The starting design was a 71-residue, three-helix minibinder against an HTH OST-type domain-containing protein from Parashewanella spongiae.

Target: MLLSIRLPTVYRNIAKSVRKLWFLRSSKIIHLLCDISEQSIENNGWVLLSTAGNIIKKQLPDELEHMKERYGHSSLKSLILASELFDVGEEKTPKGGKRVLFRLSDLGSTPDYS

Starting binder: MTRRERQRRALEELLRLFQEEDPEDPTVRANIEQTRENLADDRVSDARTSLFERSLRLYRRYRRLARAAAA

The predicted pose of the binder on its target:
Amino acid sequence: MLLSIRLPTVYRNIAKSVRKLWFLRSSKIIHLLCDISEQSIENNGWVLLSTAGNIIKKQLPDELEHMKERYGHSSLKSLILASELFDVGEEKTPKGGKRVLFRLSDLGSTPDYS
Amino acid sequence: MTRRERQRRALEELLRLFQEEDPEDPTVRANIEQTRENLADDRVSDARTSLFERSLRLYRRYRRLARAAAA
Repeated sequence: MLLSIRLPTVYRNIAKSVRKLWFLRSSKIIHLLCDISEQSIENNGWVLLSTAGNIIKKQLPDELEHMKERYGHSSLKSLILASELFDVGEEKTPKGGKRVLFRLSDLGSTPDYS
Repeated sequence: MTRRERQRRALEELLRLFQEEDPEDPTVRANIEQTRENLADDRVSDARTSLFERSLRLYRRYRRLARAAAA
């Protein structure tokens, strides 16, 4: 069966994606971001990405330095998006610039892949 | 059961599941190493506990699908 021959390859690719997502979600960087958002009670969980970046640089400099090598992401924004754990927003500054914010998504809404 | 115990239990089960996979796969080795690092981490929070428990549930369902496809 031609379809049967292709099923193992499809499942191998899915397995690689699941393992990489798991590796990312279990990383020290992602856990620290979760904690930062959880502690941001006054702002409904929202945190400036730059604020989180400064915290990561102080607490996890090795993780930040090797982020591309370990997780395949050269920016904190792309790493956050890839984790699928956070809402990401933007706001304009008074001078017309943009600031990126993130917060931990509603915990009960994470998709079940089965 | 405490949050610390829930975190530890979820991580220990994840470690056991990864150890059942192909030890020559570099990603499997990396997951084992990182799970052991997370077990050694003393930090406990609701977010970490929920994340590990959700990840365990997701991984178990993936393993069931992979086994069914291989049969």

Helix 3 lay along the target from Tyr11 past Trp22 to His31. Helix 2 covered target Phe23 and Ser26, helix 1 met target Trp22, and binder Glu21 and Asp25 formed salt bridges with target Arg19. All structures and binding effects here were computed, not measured.

## Trial 1

The replacements p.Ala30Phe and p.Leu58Met changed an alanine resting on target Phe23 and a leucine grazing target Arg25. The predicted outcome for target engagement was a loss. No reliable pose emerged, so crowding by the new ring was only a guess. The starting design remained the baseline.

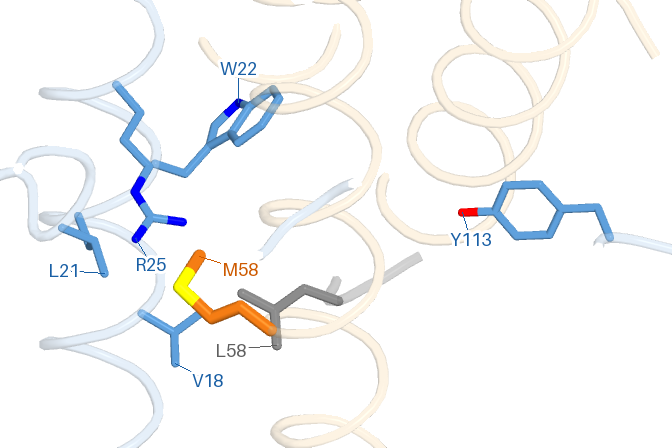
The p.Leu58Met site, old side chain gray and new orange, with target Trp22 and Arg25 among the blue residues. In every panel, a dashed line is a polar contact in that particular model; the text goes by what most predictions agree on, which may be fewer bonds.

## Trial 2

Next, p.Arg54Ala and p.Ala66Phe altered light contacts, the first with target Leu107 and Thr110, the second with target Tyr11. Predicted affinity turned out lower. The binder's placement was uncertain, and neither replacement could be singled out.

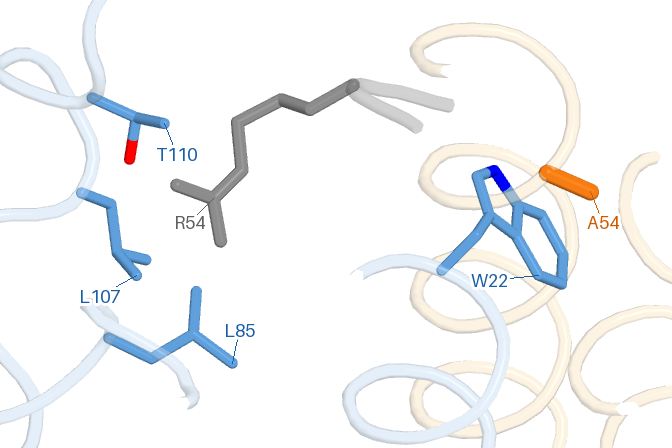
The p.Arg54Ala variant laid onto the earlier pose, near target Leu107 and Thr110.

## Trial 3

Here p.Ala30Phe, at the contact with target Phe23, accompanied p.Arg54Lys, beside target Leu107. In silico, the pair was expected to lower affinity. No dependable pose resulted, so keeping the positive charge at binder position 54 was not enough in this combination.

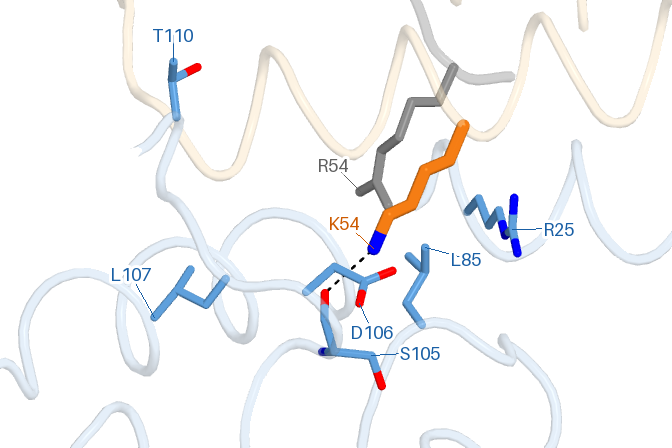
The p.Arg54Lys site with target Arg25, Leu107 and Thr110.

## Trial 4

With p.Arg43Gln and p.Arg48Leu, the binder exchanged one arginine skimming target Asp35 and another that packed and hydrogen-bonded against target His31. When both went in, modelled affinity fell. The new contacts were unresolved, but leucine's side chain could not have kept that hydrogen bond.

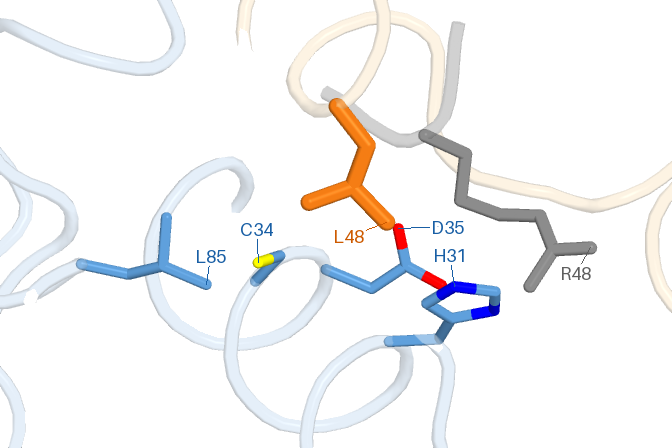
The p.Arg48Leu site with target His31 and Asp35.

## Trial 5

The lone replacement p.Ser55Gly removed a helix 3 side chain lying against target Trp22. Judged against the baseline, the predicted hold was firmer, and this variant took its place. Gly55 only brushed the tryptophan, while binder Thr27 gained a hydrogen bond to target Arg19, binder Tyr62 reached target Ile14, and binder Leu51 left target Arg25. Glycine usually costs helix stability, but the extra room may have let the binder settle better.

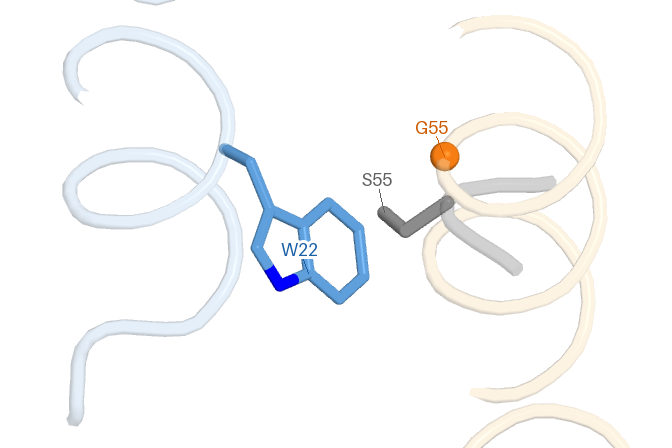
The p.Ser55Gly site beside target Trp22.

## Trial 6

In p.Gln34Ser with p.Gly55Val, the old glutamine hydrogen-bonded to target Ser26 and the Phe23 backbone, and the glycine faced target Trp22. The computed outcome for engagement was a large loss, with no trustworthy pose. Serine may have been too short, valine too bulky, or both.

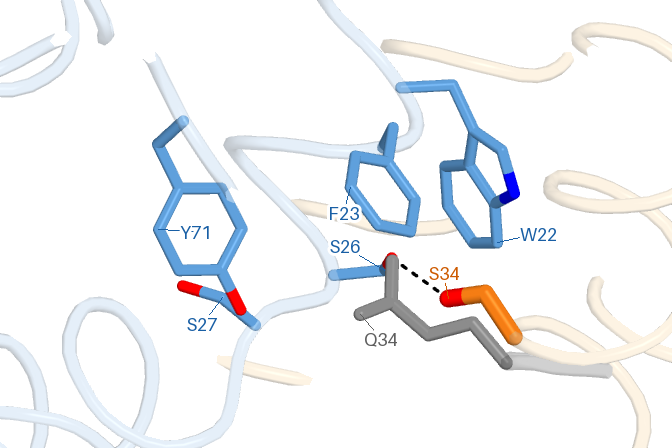
The p.Gln34Ser site with target Phe23 and Ser26.

## Trial 7

On helix 2, p.Asn31Lys replaced an asparagine hydrogen-bonded to the backbone of target Arg19. Predicted affinity came out much lower. The binder could not be placed reliably; in these surroundings, the longer, charged lysine perhaps found no substitute for that bond.

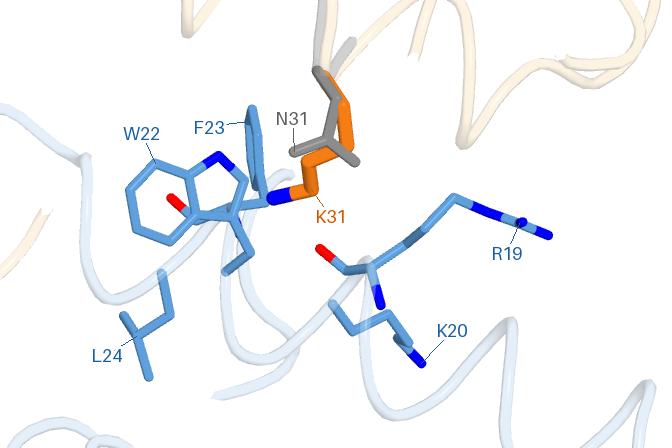
The p.Asn31Lys variant laid onto the earlier pose, near target Arg19 and Phe23.

## Trial 8

The pair p.Glu21Lys and p.Arg48Ile changed the loop glutamate paired with target Arg19 and the arginine lying on target His31. In silico, they were expected to lower affinity sharply. No clear pose emerged, though repulsion between lysine and target Arg19 was a plausible contributor.

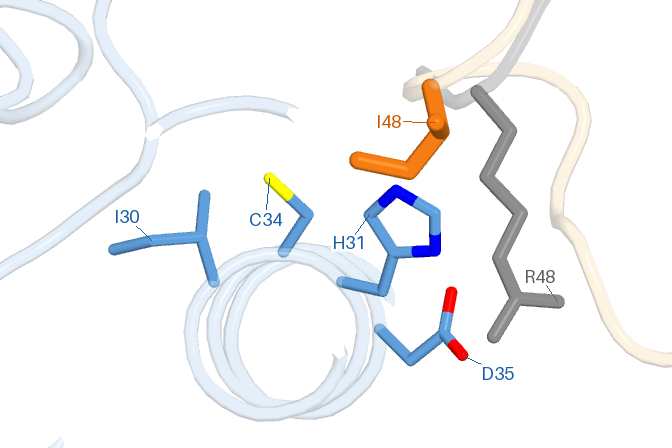
The p.Arg48Ile site with target His31 and Asp35.

## Trial 9

The same partners of target Arg19 and His31 became hydrophobic through p.Glu21Leu and p.Arg48Phe. With these in the binder, predicted affinity fell steeply. Placement was again uncertain, but charge reversal was evidently unnecessary for a loss at this pair of sites.

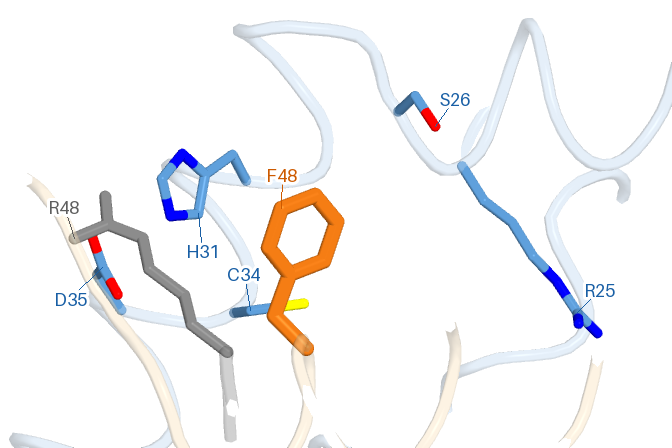
The p.Arg48Phe site with target His31, Cys34 and Asp35.

## Trial 10

On helix 3, p.Leu51Met and p.Ala70Val changed a leucine against target Leu85 and an alanine with no consistent partner. Compared with the baseline, the modelled hold was looser. Met51 reached target Arg25 and His31 as well as Leu85, and Val70 grazed target Leu7. However, binder Gln34 lost its hydrogen bond to target Ser26, which may have outweighed the added packing.

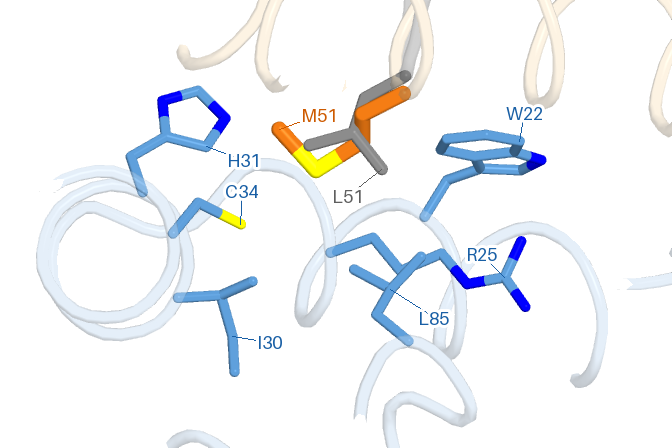
The p.Leu51Met site with target Arg25, His31 and Leu85.

## Trial 11

The replacement p.Leu17Gln, away from the interface, came with p.Gln34Asn, which shortened the amide bonded to target Phe23 and Ser26. For engagement, the predicted result was a loss, without a dependable pose. Shorter reach or a disturbed helix bundle could have been responsible.

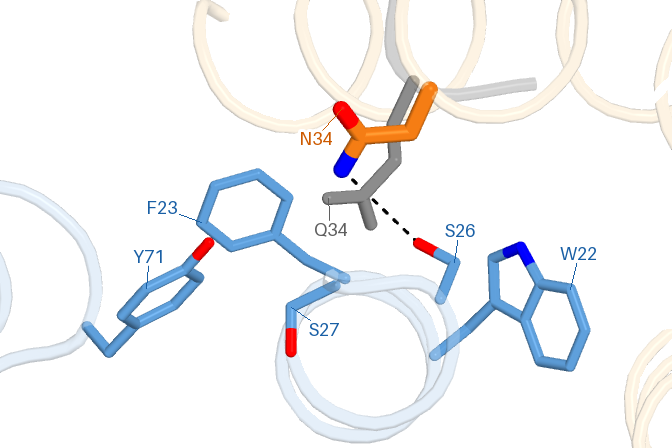
The p.Gln34Asn site with target Phe23 and Ser26.

## Trial 12

Together, p.Ala30Val and p.Leu51Phe enlarged the side chains against target Phe23 and Leu85, respectively. Computed affinity turned out far lower. The contacts could not be established, but either site may have lacked room.

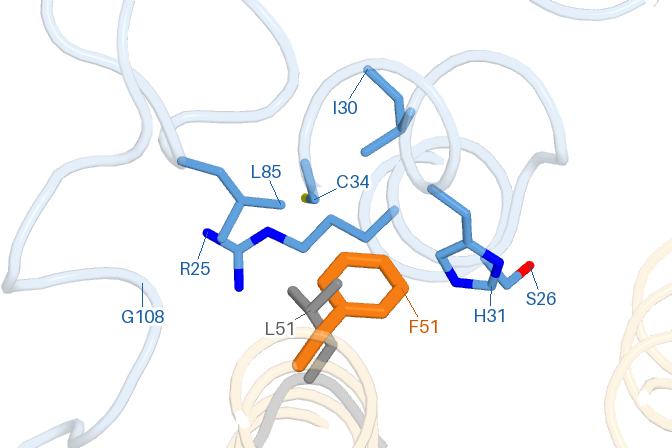
The p.Leu51Phe site with target His31 and Leu85.

## Trial 13

This time p.Arg54Ala came alone, trimming an arginine that skimmed target Leu85, Leu107 and Gly108. In silico, it was expected to reduce affinity greatly. No reliable pose remained, and such faint contacts did not explain so large an effect.

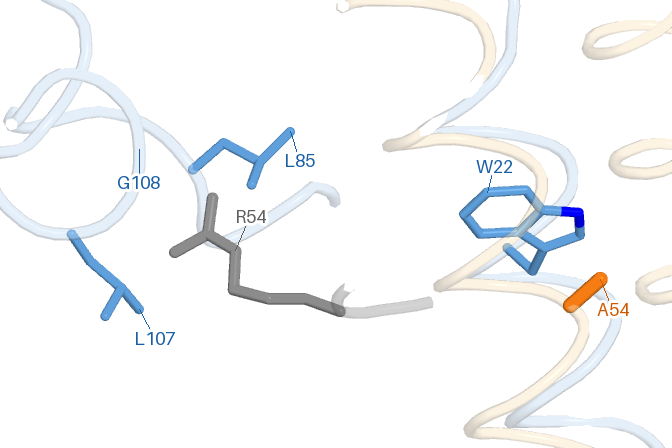
The p.Arg54Ala variant laid onto the earlier pose, near target Leu85 and Leu107.

## Trial 14

With p.Phe18Tyr and p.Ser50Ala, a ring on target Trp22 gained a hydroxyl, and a serine brushing target Leu107 and Gly108 shed one. When both went in, predicted affinity rose, making this the baseline. Tyr18 lay against target Arg19, and Ala50 had no steady partner. Binder Leu51 and Arg54 now met target Trp22 while binder Leu14 left it. Target Arg19 gained a hydrogen bond from binder Asn31 but lost its contacts with binder Glu21 and Val28. The benefit probably came from this wider repacking.

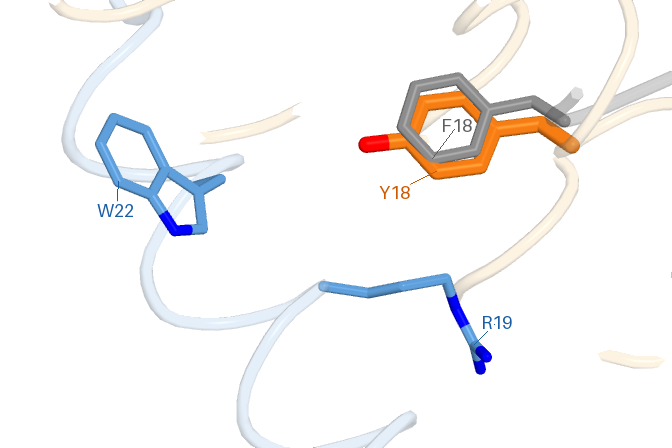
The p.Phe18Tyr site with target Arg19 and Trp22.

## Trial 15

Here p.Arg48Glu reversed the charge of a residue hydrogen-bonded to target His31, and p.Ala50Ile enlarged one without lasting contacts. Against the baseline, the predicted hold was much looser. The pose was unresolved, though glutamate may have been repelled by nearby target Asp35.

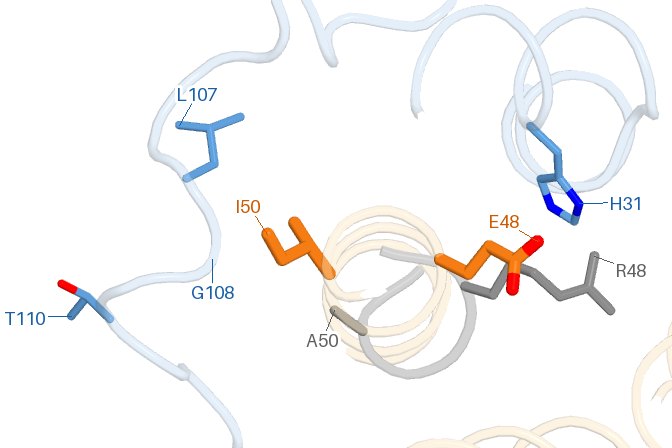
The p.Arg48Glu and p.Ala50Ile sites with target His31 and Leu107.

## Trial 16

On helix 2, p.Val28Gln replaced a valine just touching target Arg19. The modelled outcome for engagement was a large loss. Gln28 packed and hydrogen-bonded against that arginine, but the pose shifted, and the arginine lost its packing with binder Tyr18 and its bonds to binder Thr27 and Asn31. Even a new salt bridge from binder Asp22 apparently failed to compensate.

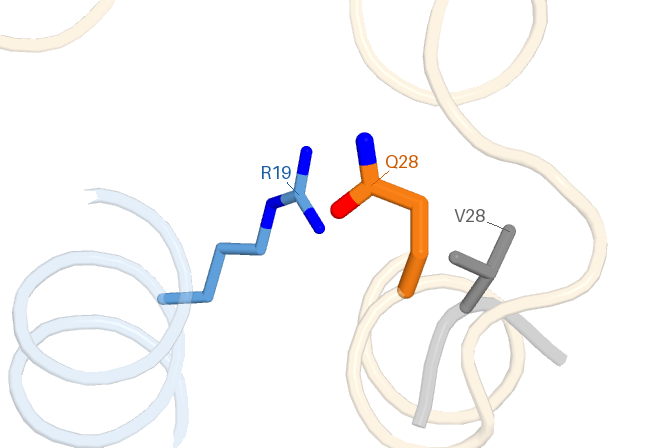
The p.Val28Gln site beside target Arg19.

## Trial 17

The pair p.Arg3Pro and p.Phe52Trp changed an arginine salt-bridged to target Asp112 and a ring against target Ser26 and His31. Predicted affinity proved far lower. Pro3 made no steady contact. Trp52 hydrogen-bonded to target Ser26, while binder Arg48 traded its bond to target His31 for a salt bridge with target Asp35. The lost Arg3 bridge or the bulkier ring could have been to blame.

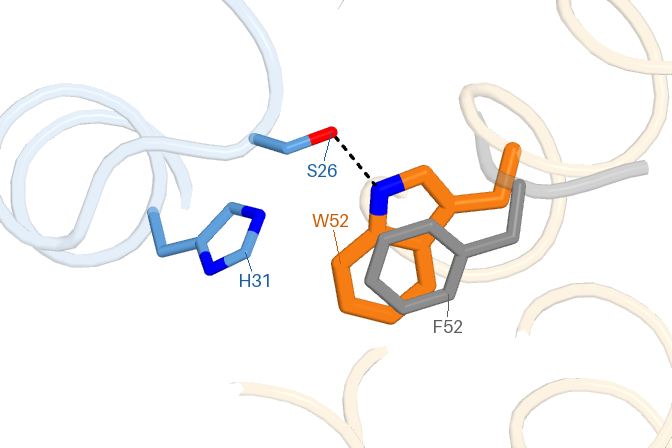
The p.Phe52Trp site with target Ser26 and His31.

## Trial 18

In p.Leu58Met with p.Tyr59Met, the old leucine grazed target Val18 and Trp22, and the tyrosine rested on target Val18 and Arg19. In silico, the pair was expected to raise affinity, and it joined the baseline. Met58 kept the same light contacts and Met59 lay on target Arg19, so the contacts did not explain the gain.

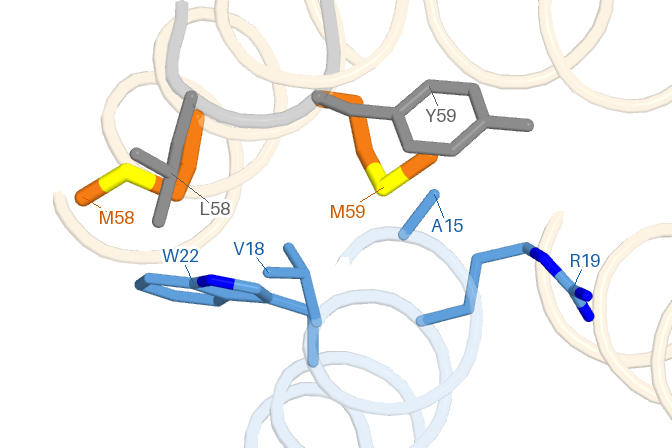
The p.Leu58Met and p.Tyr59Met sites with target Val18, Arg19 and Trp22.

## Trial 19

On helix 2, p.Asn31Lys and p.Asn38Trp replaced one asparagine against target Arg19 and another bonded to the backbone of target Ser26. With both in the binder, predicted affinity rose, and both were kept. The pose shifted: Lys31 hydrogen-bonded to target Ser26 and the target backbone at Phe23 and Ser26, while Trp38 covered target Ser26 and His31. Binder Tyr18 gained a hydrogen bond to target Trp22. Lysine alone had fared badly in trial 7, so its fit probably depended on Trp38 or the intervening replacements.

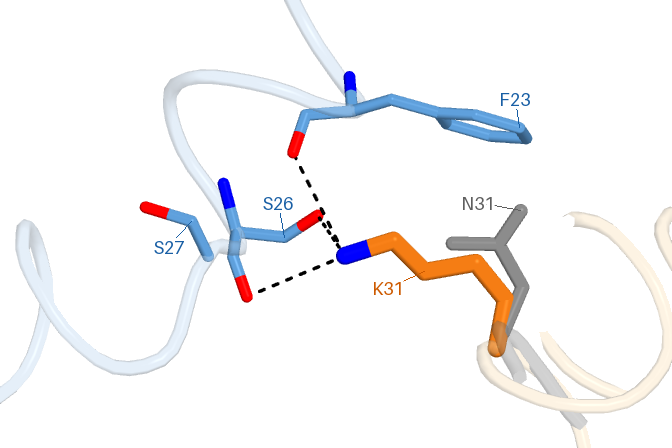
The p.Asn31Lys site with target Phe23, Ser26 and Ser27, the old binder laid onto the new pose.

## What the predictions favored

The best design came from trial 19 and was predicted to bind far better than the start, with a confidently modelled interface. It carried p.Phe18Tyr, p.Asn31Lys, p.Asn38Trp, p.Ser50Ala, p.Ser55Gly, p.Leu58Met and p.Tyr59Met.

Final binder: MTRRERQRRALEELLRLYQEEDPEDPTVRAKIEQTREWLADDRVSDARTALFERGLRMMRRYRRLARAAAA

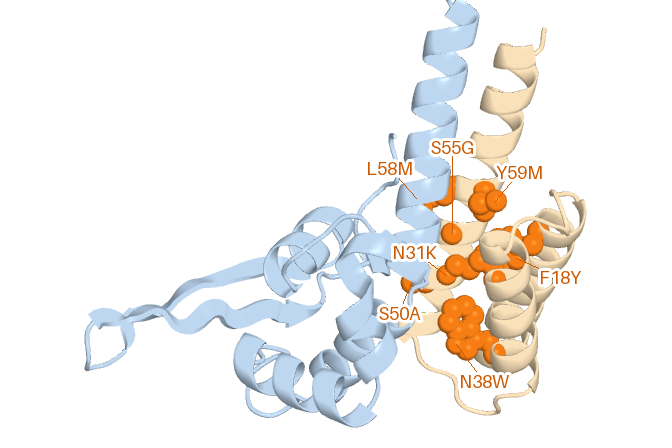
The final complex, target pale blue and binder pale orange, with side chains that differ from the start as orange spheres.

The predictions favored a largely hydrophobic cradle for target Trp22, built from binder Leu14, Tyr18, Leu51, Met58 and Met59, with Gly55 apparently leaving room. The target backbone at Phe23 and Ser26 suited long hydrogen-bond donors, binder Lys31 and Gln34, while target His31 took the aromatic rings of binder Trp38 and Phe52. Complementary charges flanked these patches: binder Glu21 and Asp25 at target Arg19, and binder Arg48 at target Asp35.

The clearest things to avoid in the binder, each tested alone, were alanine at 54, glutamine at 28, and lysine at 31 without its later companions. Paired replacements argued more tentatively against substituting Glu21, Arg48 or Leu51, shortening Gln34, or adding bulk at 30, 52 or 55. The predictions favored the fit of the whole interface over extra contacts at any single position.